The target is a bacterial DUF3343 domain-containing protein.

Target sequence: MSDHGVLLFHTTSAALRAEKLLKEAGFTIKLIPVPRQFASDCGLAVRLEWAHLDEARSILDAAHVSIAAEHRL

Starting nanobody, numbered sequentially along the chain: QVQLQESGGGLVQAGGSLRLSCAASRSLPKNGDLNWYRQPPGMQRELVATISGDGSTNYADSVKGRFTISRDRARNTVYLQMNSLKPEDTGVYYCNAYRLIRSFGLSLDYWGQGTQVTVSS

Predicted structure:
Amino acid sequence: MSDHGVLLFHTTSAALRAEKLLKEAGFTIKLIPVPRQFASDCGLAVRLEWAHLDEARSILDAAHVSIAAEHRL
Amino acid sequence: QVQLQESGGGLVQAGGSLRLSCAASRSLPKNGDLNWYRQPPGMQRELVATISGDGSTNYADSVKGRFTISRDRARNTVYLQMNSLKPEDTGVYYCNAYRLIRSFGLSLDYWGQGTQVTVSS
Repeated sequence: MSDHGVLLFHTTSAALRAEKLLKEAGFTIKLIPVPRQFASDCGLAVRLEWAHLDEARSILDAAHVSIAAEHRL
Repeated sequence: QVQLQESGGGLVQAGGSLRLSCAASRSLPKNGDLNWYRQPPGMQRELVATISGDGSTNYADSVKGRFTISRDRARNTVYLQMNSLKPEDTGVYYCNAYRLIRSFGLSLDYWGQGTQVTVSS
């Protein structure tokens, strides 16, 4: 089992805003191509440790960065 | 959510030393403040020491020269070295991480559960 998850976004702009915010909030993240097994409106996803995904989502919600989907890897 | 876990508290004789540690479950916000607060018995919680994002430190007058705050970024850990302890240093010590992210209009404010420090005469 992987201990990572991915956040998918509706647009490239949302993915880039999410990357910036989560880096400033101290998360260890990586902007990656969307894994082939997932459908997405844009080709970028944010990968982070699964254990941190709930907090990351809460922070993105509070900043009004819309998340399209969340998946465990 | 970030978990801050304090350790190193205990019972110590006046004049003694303790080192408090605060371990974070992930990397803390960049350019934020890391703080130690304490709550003496029956009193309000008070700021003891701050280490800012740029590394500058600040101390309450009552602890200057006796306490030293430091951080280890690689271990996501903050320390408070407490020397020349006095009975009035008794209280629950709390770790706190604070960051204002202005470009997103967001503040992040994390607290530990506290560790008891008791200084006997």

All structures and binding outcomes described here were predicted by computation rather than measured.

## Design 1: Ile101Leu/Ser103Glu

The Ile101Leu/Ser103Glu substitutions in CDR3 increased the binder's predicted affinity. Ser103 had only grazed the target, whereas Glu103 formed salt bridges with target Arg17 and Lys20, lay against that lysine and made a backbone hydrogen bond to the arginine. Binder Leu106 also settled onto target Ala62 and Ala63. Leu101 gave up most of the isoleucine's packing against target Leu21, Glu24 and Ala25, so placing an acid beside two basic residues was the likelier source of the gain. This design became the template.

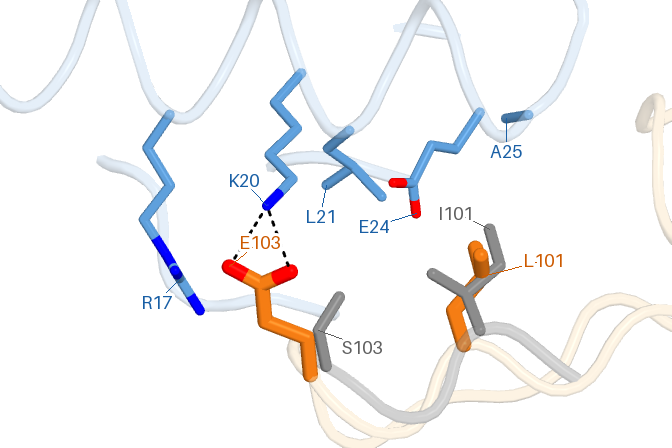
Ile101Leu/Ser103Glu near target Arg17, Lys20, Leu21 and Glu24, with old side chains gray, new ones orange and target residues blue. These views use one predicted model apiece and draw its polar contacts as dashes; the discussion ignores those that don't recur across predictions.

## Design 2: Pro29Ala/Gly32Ile

The predicted effect of Pro29Ala/Gly32Ile on binding was detrimental. In CDR1, Ala29 rested on target Ala25 as the proline had, and binder position 32 made no lasting contact before or after. The contacts did not explain the loss, although replacing a rigid proline and a flexible glycine could have changed the loop's preferred shape. The template was kept.

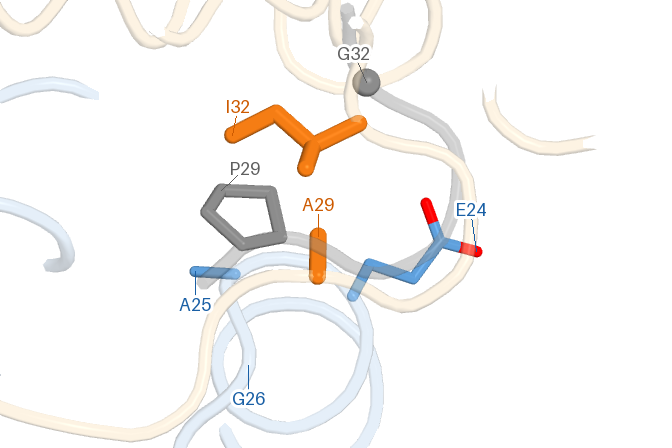
Pro29Ala/Gly32Ile with target Glu24, Ala25 and Gly26.

## Design 3: Arg26Asn/Leu106Phe

The binder carrying Arg26Asn/Leu106Phe fell far short of the template in predicted binding and could not be placed reliably on the target. In CDR1, Arg26 had formed a salt bridge with target Glu55, hydrogen-bonded to the target's Ala25 backbone and lain against its Phe27 and His52. A short, neutral asparagine probably could not do all this, though phenylalanine may also have been too bulky for the CDR3 site on target Ala62 and Ala63. Neither substitution was retained.

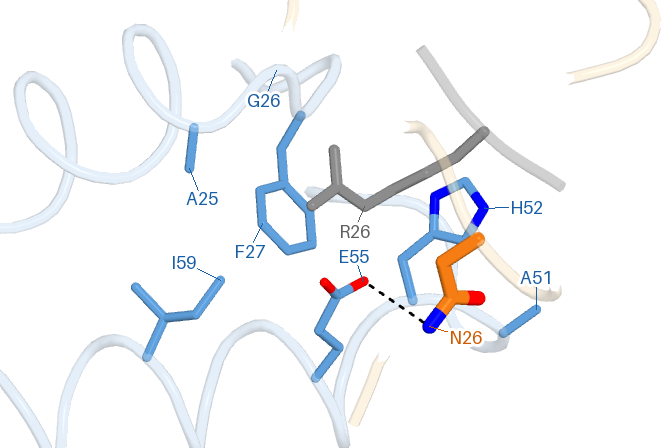
Arg26Asn with target Ala25, Phe27, His52 and Glu55.

## Design 4: Asn31Arg/Leu106Ile

Modelled engagement of the target strengthened with Asn31Arg/Leu106Ile. In CDR3, Ile106 covered target Ala62 and Ala63 as leucine had, while neither residue at CDR1 position 31 held a contact. Binder Phe104 lost its packing against target Ala63. The branched isoleucine may have suited the small alanine patch, but the contacts gave no clear reason for the gain. Both substitutions were carried forward in the new template.

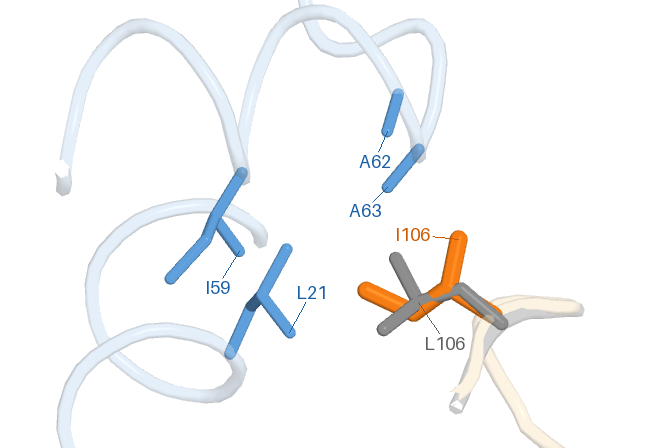
Leu106Ile with target Leu21, Ile59, Ala62 and Ala63.

## Design 5: Pro29Ser/Ser52Asp

The Pro29Ser/Ser52Asp change sharply decreased predicted affinity and was dropped. Binder Pro29 had sat against target Ala25, but serine only skimmed that region, and the backbone hydrogen bond between binder Lys30 and target Glu24 disappeared. Position 52 in CDR2 had no stable contact in either form, so any cost of its new charge was presumably indirect.

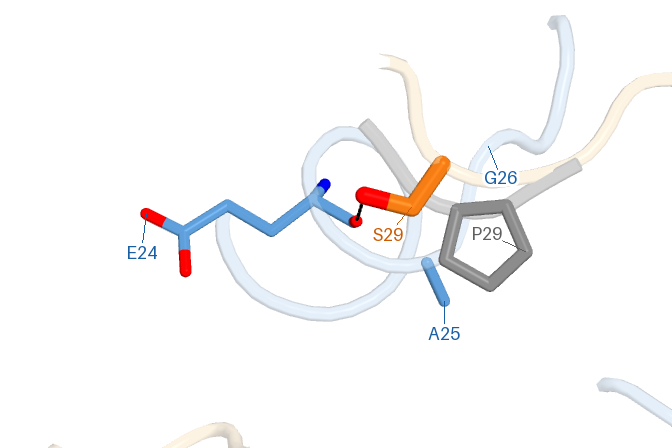
Pro29Ser with target Glu24, Ala25 and Gly26.

## Design 6: Pro29Ser/Gly32Met

The computed effect of Pro29Ser/Gly32Met on binding was unfavorable, and the template stood. Binder Ser29 traded the proline's packing for a hydrogen bond to the backbone of target Glu24. Binder Arg99 gained a bond to the same backbone, while binder Lys30 lost its own. Met32 in CDR1 found no steady partner. The new hydrogen bonds apparently did not make up for the other changes in the loop.

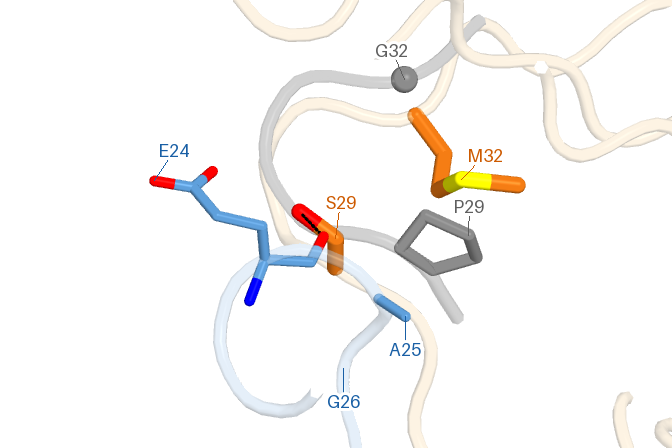
Pro29Ser/Gly32Met beside target Glu24, Ala25 and Gly26.

## Design 7: Gly32Met/Thr57Met

With Gly32Met/Thr57Met, the binder underperformed the template in predicted binding and was set aside. Neither position, in CDR1 and CDR2 respectively, engaged the target before or after. Even so, binder Pro29 gained packing against target Glu24 and Gly26, and binder Lys30 lost its backbone bond. This suggested that substitutions outside the contact surface had shifted how CDR1 sat.

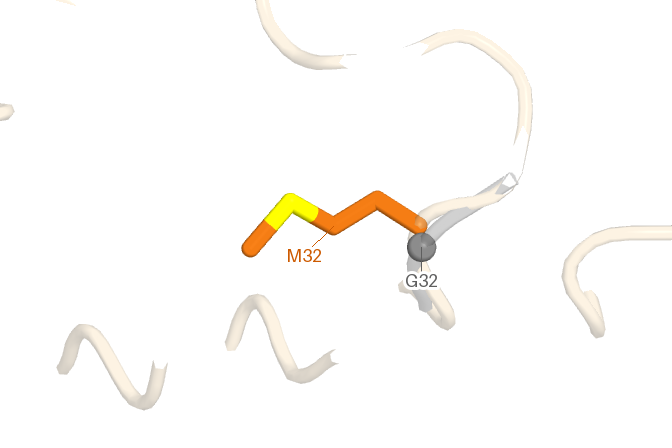
Gly32Met, with no target residue close enough to be drawn.

## Design 8: Pro29Ser/Thr57Met

Predicted engagement by the Pro29Ser/Thr57Met variant was essentially unchanged, so the template remained. Binder Ser29 both packed against target Ala25 and bonded to the target's Glu24 backbone, while binder Met57 made no stable contact. The binder's Lys30 bond was lost again, perhaps offset by new bonds from its Ser27 and Arg99 to the backbones of target Gly26 and Glu24, respectively, and by its Leu101 leaning on that glutamate.

Since Ser29 and Met57 were tolerated together, yet each fared worse alongside Met32, replacing the binder's Gly32 was the likeliest liability in designs 6 and 7.

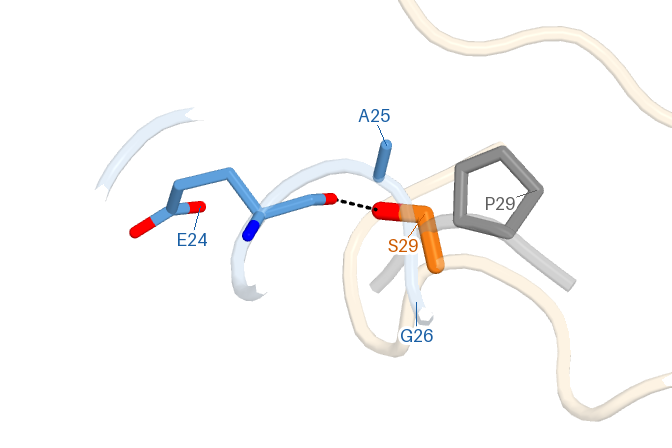
Pro29Ser beside target Glu24, Ala25 and Gly26.

## Design 9: Pro29Ser/Gly53Pro

The Pro29Ser/Gly53Pro substitutions lowered the expected affinity and were not kept. This time binder Ser29 held no contact, and backbone hydrogen bonds from binder Val2 to target Glu55 and from binder Lys30 to target Glu24 were lost. Position 53 stayed out of the interface, but a proline there may have strained CDR2 and disturbed the neighboring loop.

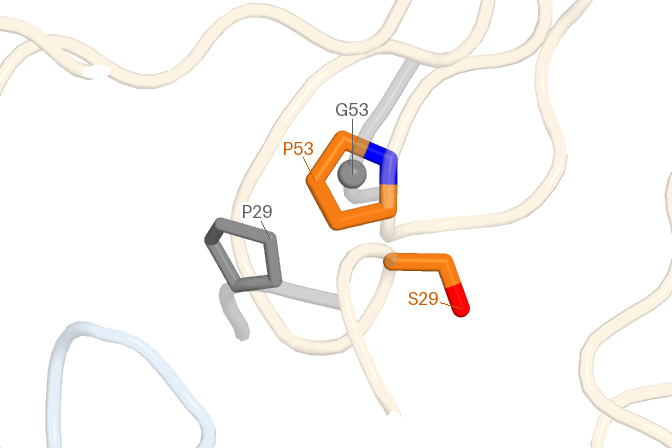
Pro29Ser/Gly53Pro, with the old binder laid onto the new pose and no target residue near enough to draw.

## Design 10: Phe104Met/Leu108Gly

The predicted effect of Phe104Met/Leu108Gly was severely detrimental, leaving no trustworthy binding pose. In the template, which was retained, CDR3 Phe104 lay against target Arg17, Lys20 and Leu21, and CDR3 Leu108 against target Ala25 and Ile59. Methionine lacks the flat ring and glycine has no side chain, so the pair probably stripped much of the nonpolar cover from this helical surface.

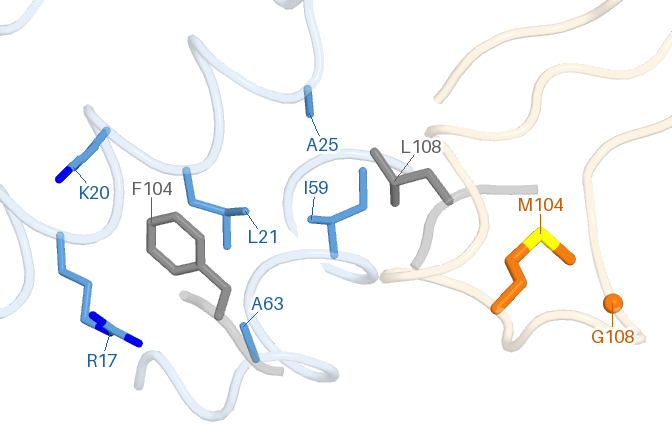
Phe104Met/Leu108Gly laid onto the template's pose, with target Arg17, Lys20, Leu21, Ala25 and Ile59.

## Design 11: Ser27Arg/Leu108Asn

The binder bearing Ser27Arg/Leu108Asn trailed the template by a wide margin in modelled binding and was discarded. It yielded no dependable complex to inspect. Asparagine is close to leucine in size, but its polar amide would be a poor partner for target Ala25 and Ile59. A long arginine in CDR1, where binder Ser27 had just brushed target Ala25 and Gly26, could also have contributed.

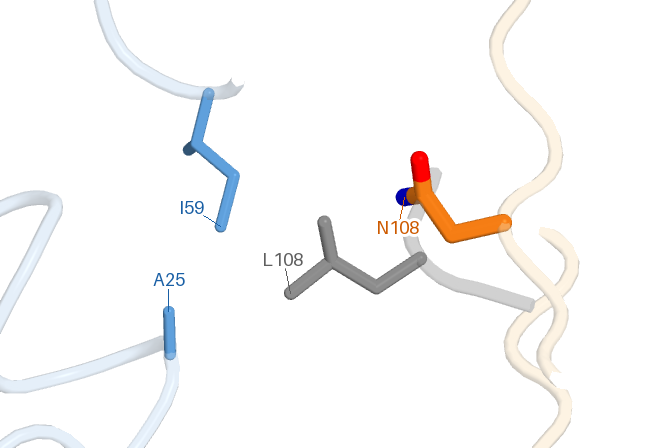
Leu108Asn laid onto the template's pose, with target Ala25 and Ile59.

## Design 12: Lys30Val/Leu108Tyr

Computed engagement fell steeply with Lys30Val/Leu108Tyr, and no convincing pose emerged. Binder Lys30 had lain along target Lys23 as well as bonding to the target's Glu24 backbone, and valine may have been too short for that packing. Tyrosine at binder position 108 may have overfilled the leucine's site on target Ala25 and Ile59. The template was unchanged.

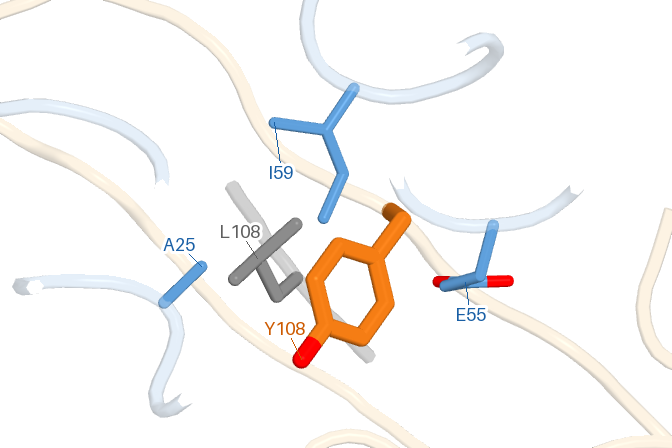
Leu108Tyr with target Ala25, Glu55 and Ile59.

## Design 13: Ser27Thr/Tyr110Glu

The Ser27Thr/Tyr110Glu change greatly reduced predicted affinity and was rejected. Binder Thr27 touched the target as lightly as serine had. In CDR3, Tyr110 had hydrogen-bonded to target Glu55, whereas glutamate made no steady contact, plausibly because the two acids repelled each other. The binder also lost its Val2 and Lys30 backbone bonds and its Pro29 packing, although its Arg99 gained a bond to the backbone of target Glu24.

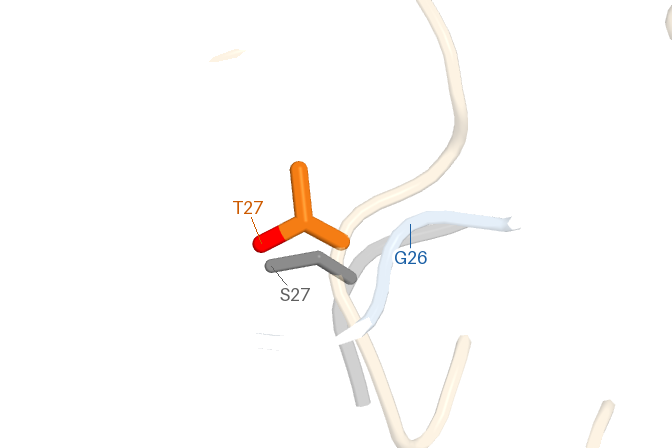
Ser27Thr with target Gly26.

## Design 14: Ser27Ala/Tyr110Arg

The modelled effect of Ser27Ala/Tyr110Arg on binding was strongly unfavorable, and the template stayed. Binder Arg110 did form a salt bridge with target Glu55, while binder Ala27 merely grazed target Gly26. At the target's Glu24 backbone, binder Lys30 again lost a bond and binder Arg99 gained one. These contacts did not account for so large a drop. With both charges faring badly at binder position 110, the tyrosine's shape may have mattered, though both designs also replaced the binder's Ser27.

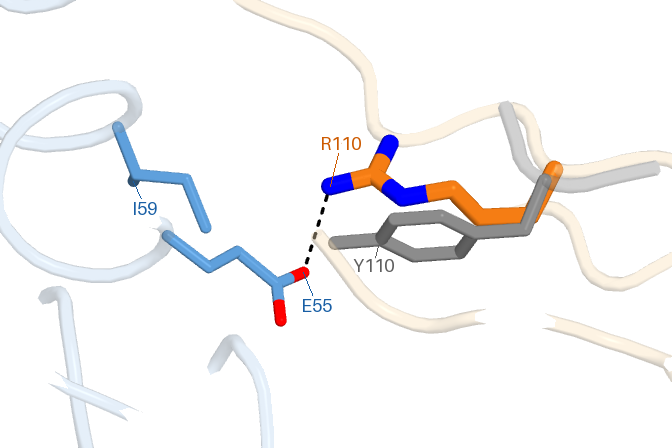
Tyr110Arg with target Glu55 and Ile59.

## Design 15: Lys30His/Arg99Asn

Carrying Lys30His/Arg99Asn, the binder was predicted to bind less well than the template, which was kept. Binder His30 lost the lysine's contacts with target Lys23 and Glu24. In CDR3, Asn99 scarcely reached target Glu24, with which arginine had formed a salt bridge. Binder Glu103 now lay close to that same acid, so the arginine's positive charge may also have eased repulsion between them.

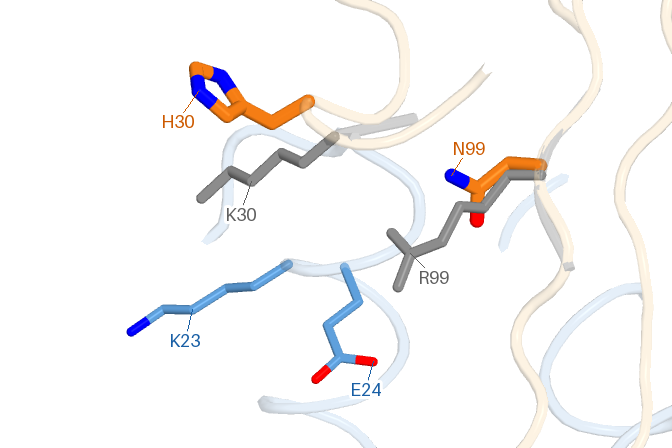
Lys30His/Arg99Asn with target Lys23 and Glu24.

## Design 16: Leu28Val/Phe104Ser

Predicted engagement by the Leu28Val/Phe104Ser variant weakened drastically, and its position on the target was uncertain. In CDR1, Leu28 had made only glancing contact with target Ala25 and Gly26. Suspicion therefore fell mainly on binder Ser104, too small and polar to cover target Leu21 and the aliphatic stems of target Arg17 and Lys20 as a phenyl ring could. Neither substitution went forward.

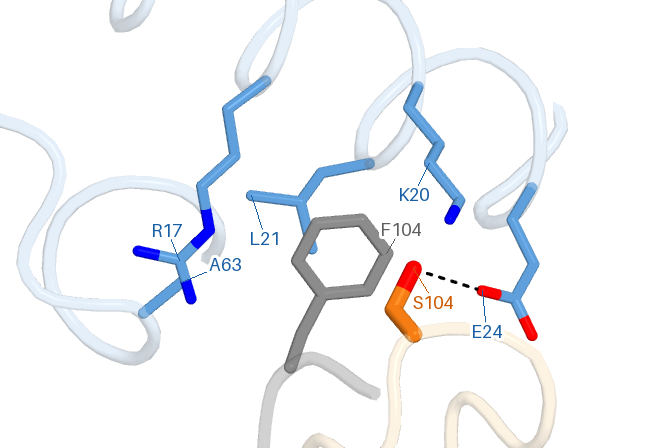
Phe104Ser with target Arg17, Lys20 and Leu21.

## Design 17: Arg26Tyr/Phe104Val

The Arg26Tyr/Phe104Val substitutions cut computed affinity heavily, gave no credible pose and were dropped. Tyrosine at binder position 26 might still have packed against target Phe27 and His52, but could not replace the salt bridge to target Glu55. Valine kept binder position 104 nonpolar with much less reach. Either loss could have been enough.

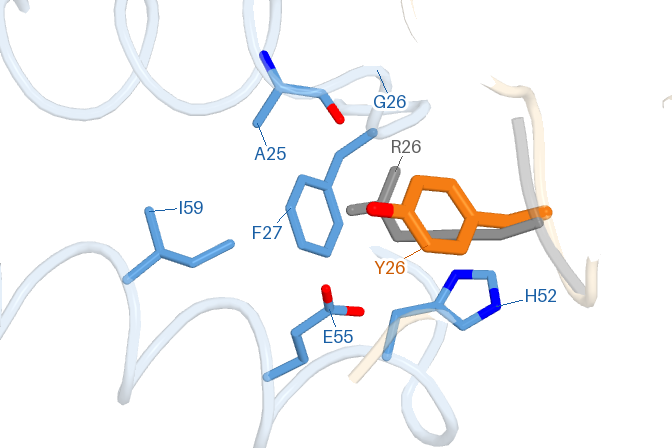
Arg26Tyr laid onto the template's pose, with target Ala25, Phe27, His52 and Glu55.

## Design 18: Leu28Phe/Leu108Ala

The expected effect of Leu28Phe/Leu108Ala on binding was highly detrimental, and the complex could not be modelled with confidence. Alanine was probably too short to span target Ala25 and Ile59, although the larger ring in CDR1 may have added to the damage. Every replacement of binder Leu108 had accompanied a large loss, whatever the second substitution. The template was retained.

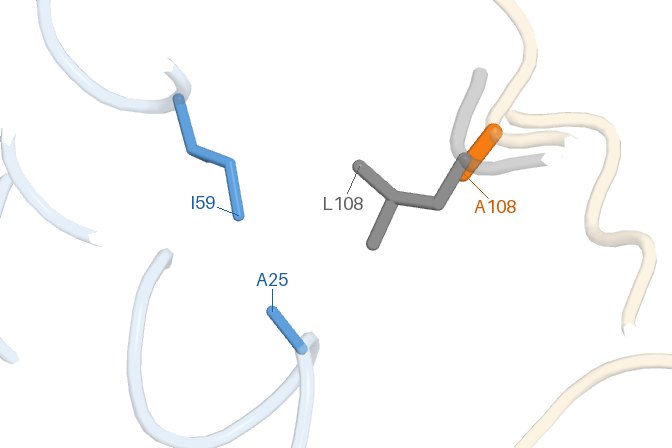
Leu108Ala laid onto the template's pose, with target Ala25 and Ile59.

## The final design and what the target wants

The best overall was design 4, carrying Asn31Arg/Ile101Leu/Ser103Glu/Leu106Ile. It was predicted to bind far better than the starting nanobody, with moderate confidence in the interface.

Final sequence: QVQLQESGGGLVQAGGSLRLSCAASRSLPKRGDLNWYRQPPGMQRELVATISGDGSTNYADSVKGRFTISRDRARNTVYLQMNSLKPEDTGVYYCNAYRLLREFGISLDYWGQGTQVTVSS

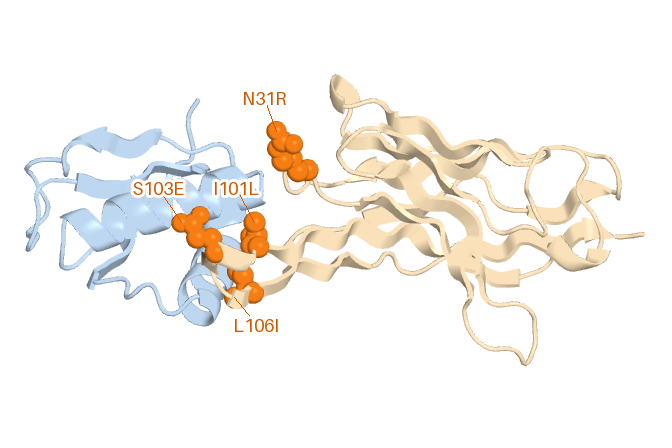
The final complex, with the target pale blue, the binder pale orange and side chains that differ from the start as orange spheres.

The predictions favored a nonpolar CDR3 surface against the target's helices: an aromatic Phe104 on target Arg17, Lys20 and Leu21, an aliphatic Ile106 on target Ala62 and Ala63, and Leu108 on target Ala25 and Ile59. Around it they favored complementary charges, with binder Glu103, Arg99 and Arg26 meeting target Lys20, Glu24 and Glu55, respectively. The binder's Tyr110 and Val2 backbone also hydrogen-bonded to target Glu55, while its Pro29 and Lys30 rested on the target from Lys23 to Ala25.

Because substitutions came in pairs, these individual roles remained inferences. On the binder, the predictions argued against replacing Arg26 or Arg99, removing the ring at 104, putting small, polar or aromatic residues at 108, or placing either charge at 110. They also favored keeping its Gly32, even though that residue held no contact with the target.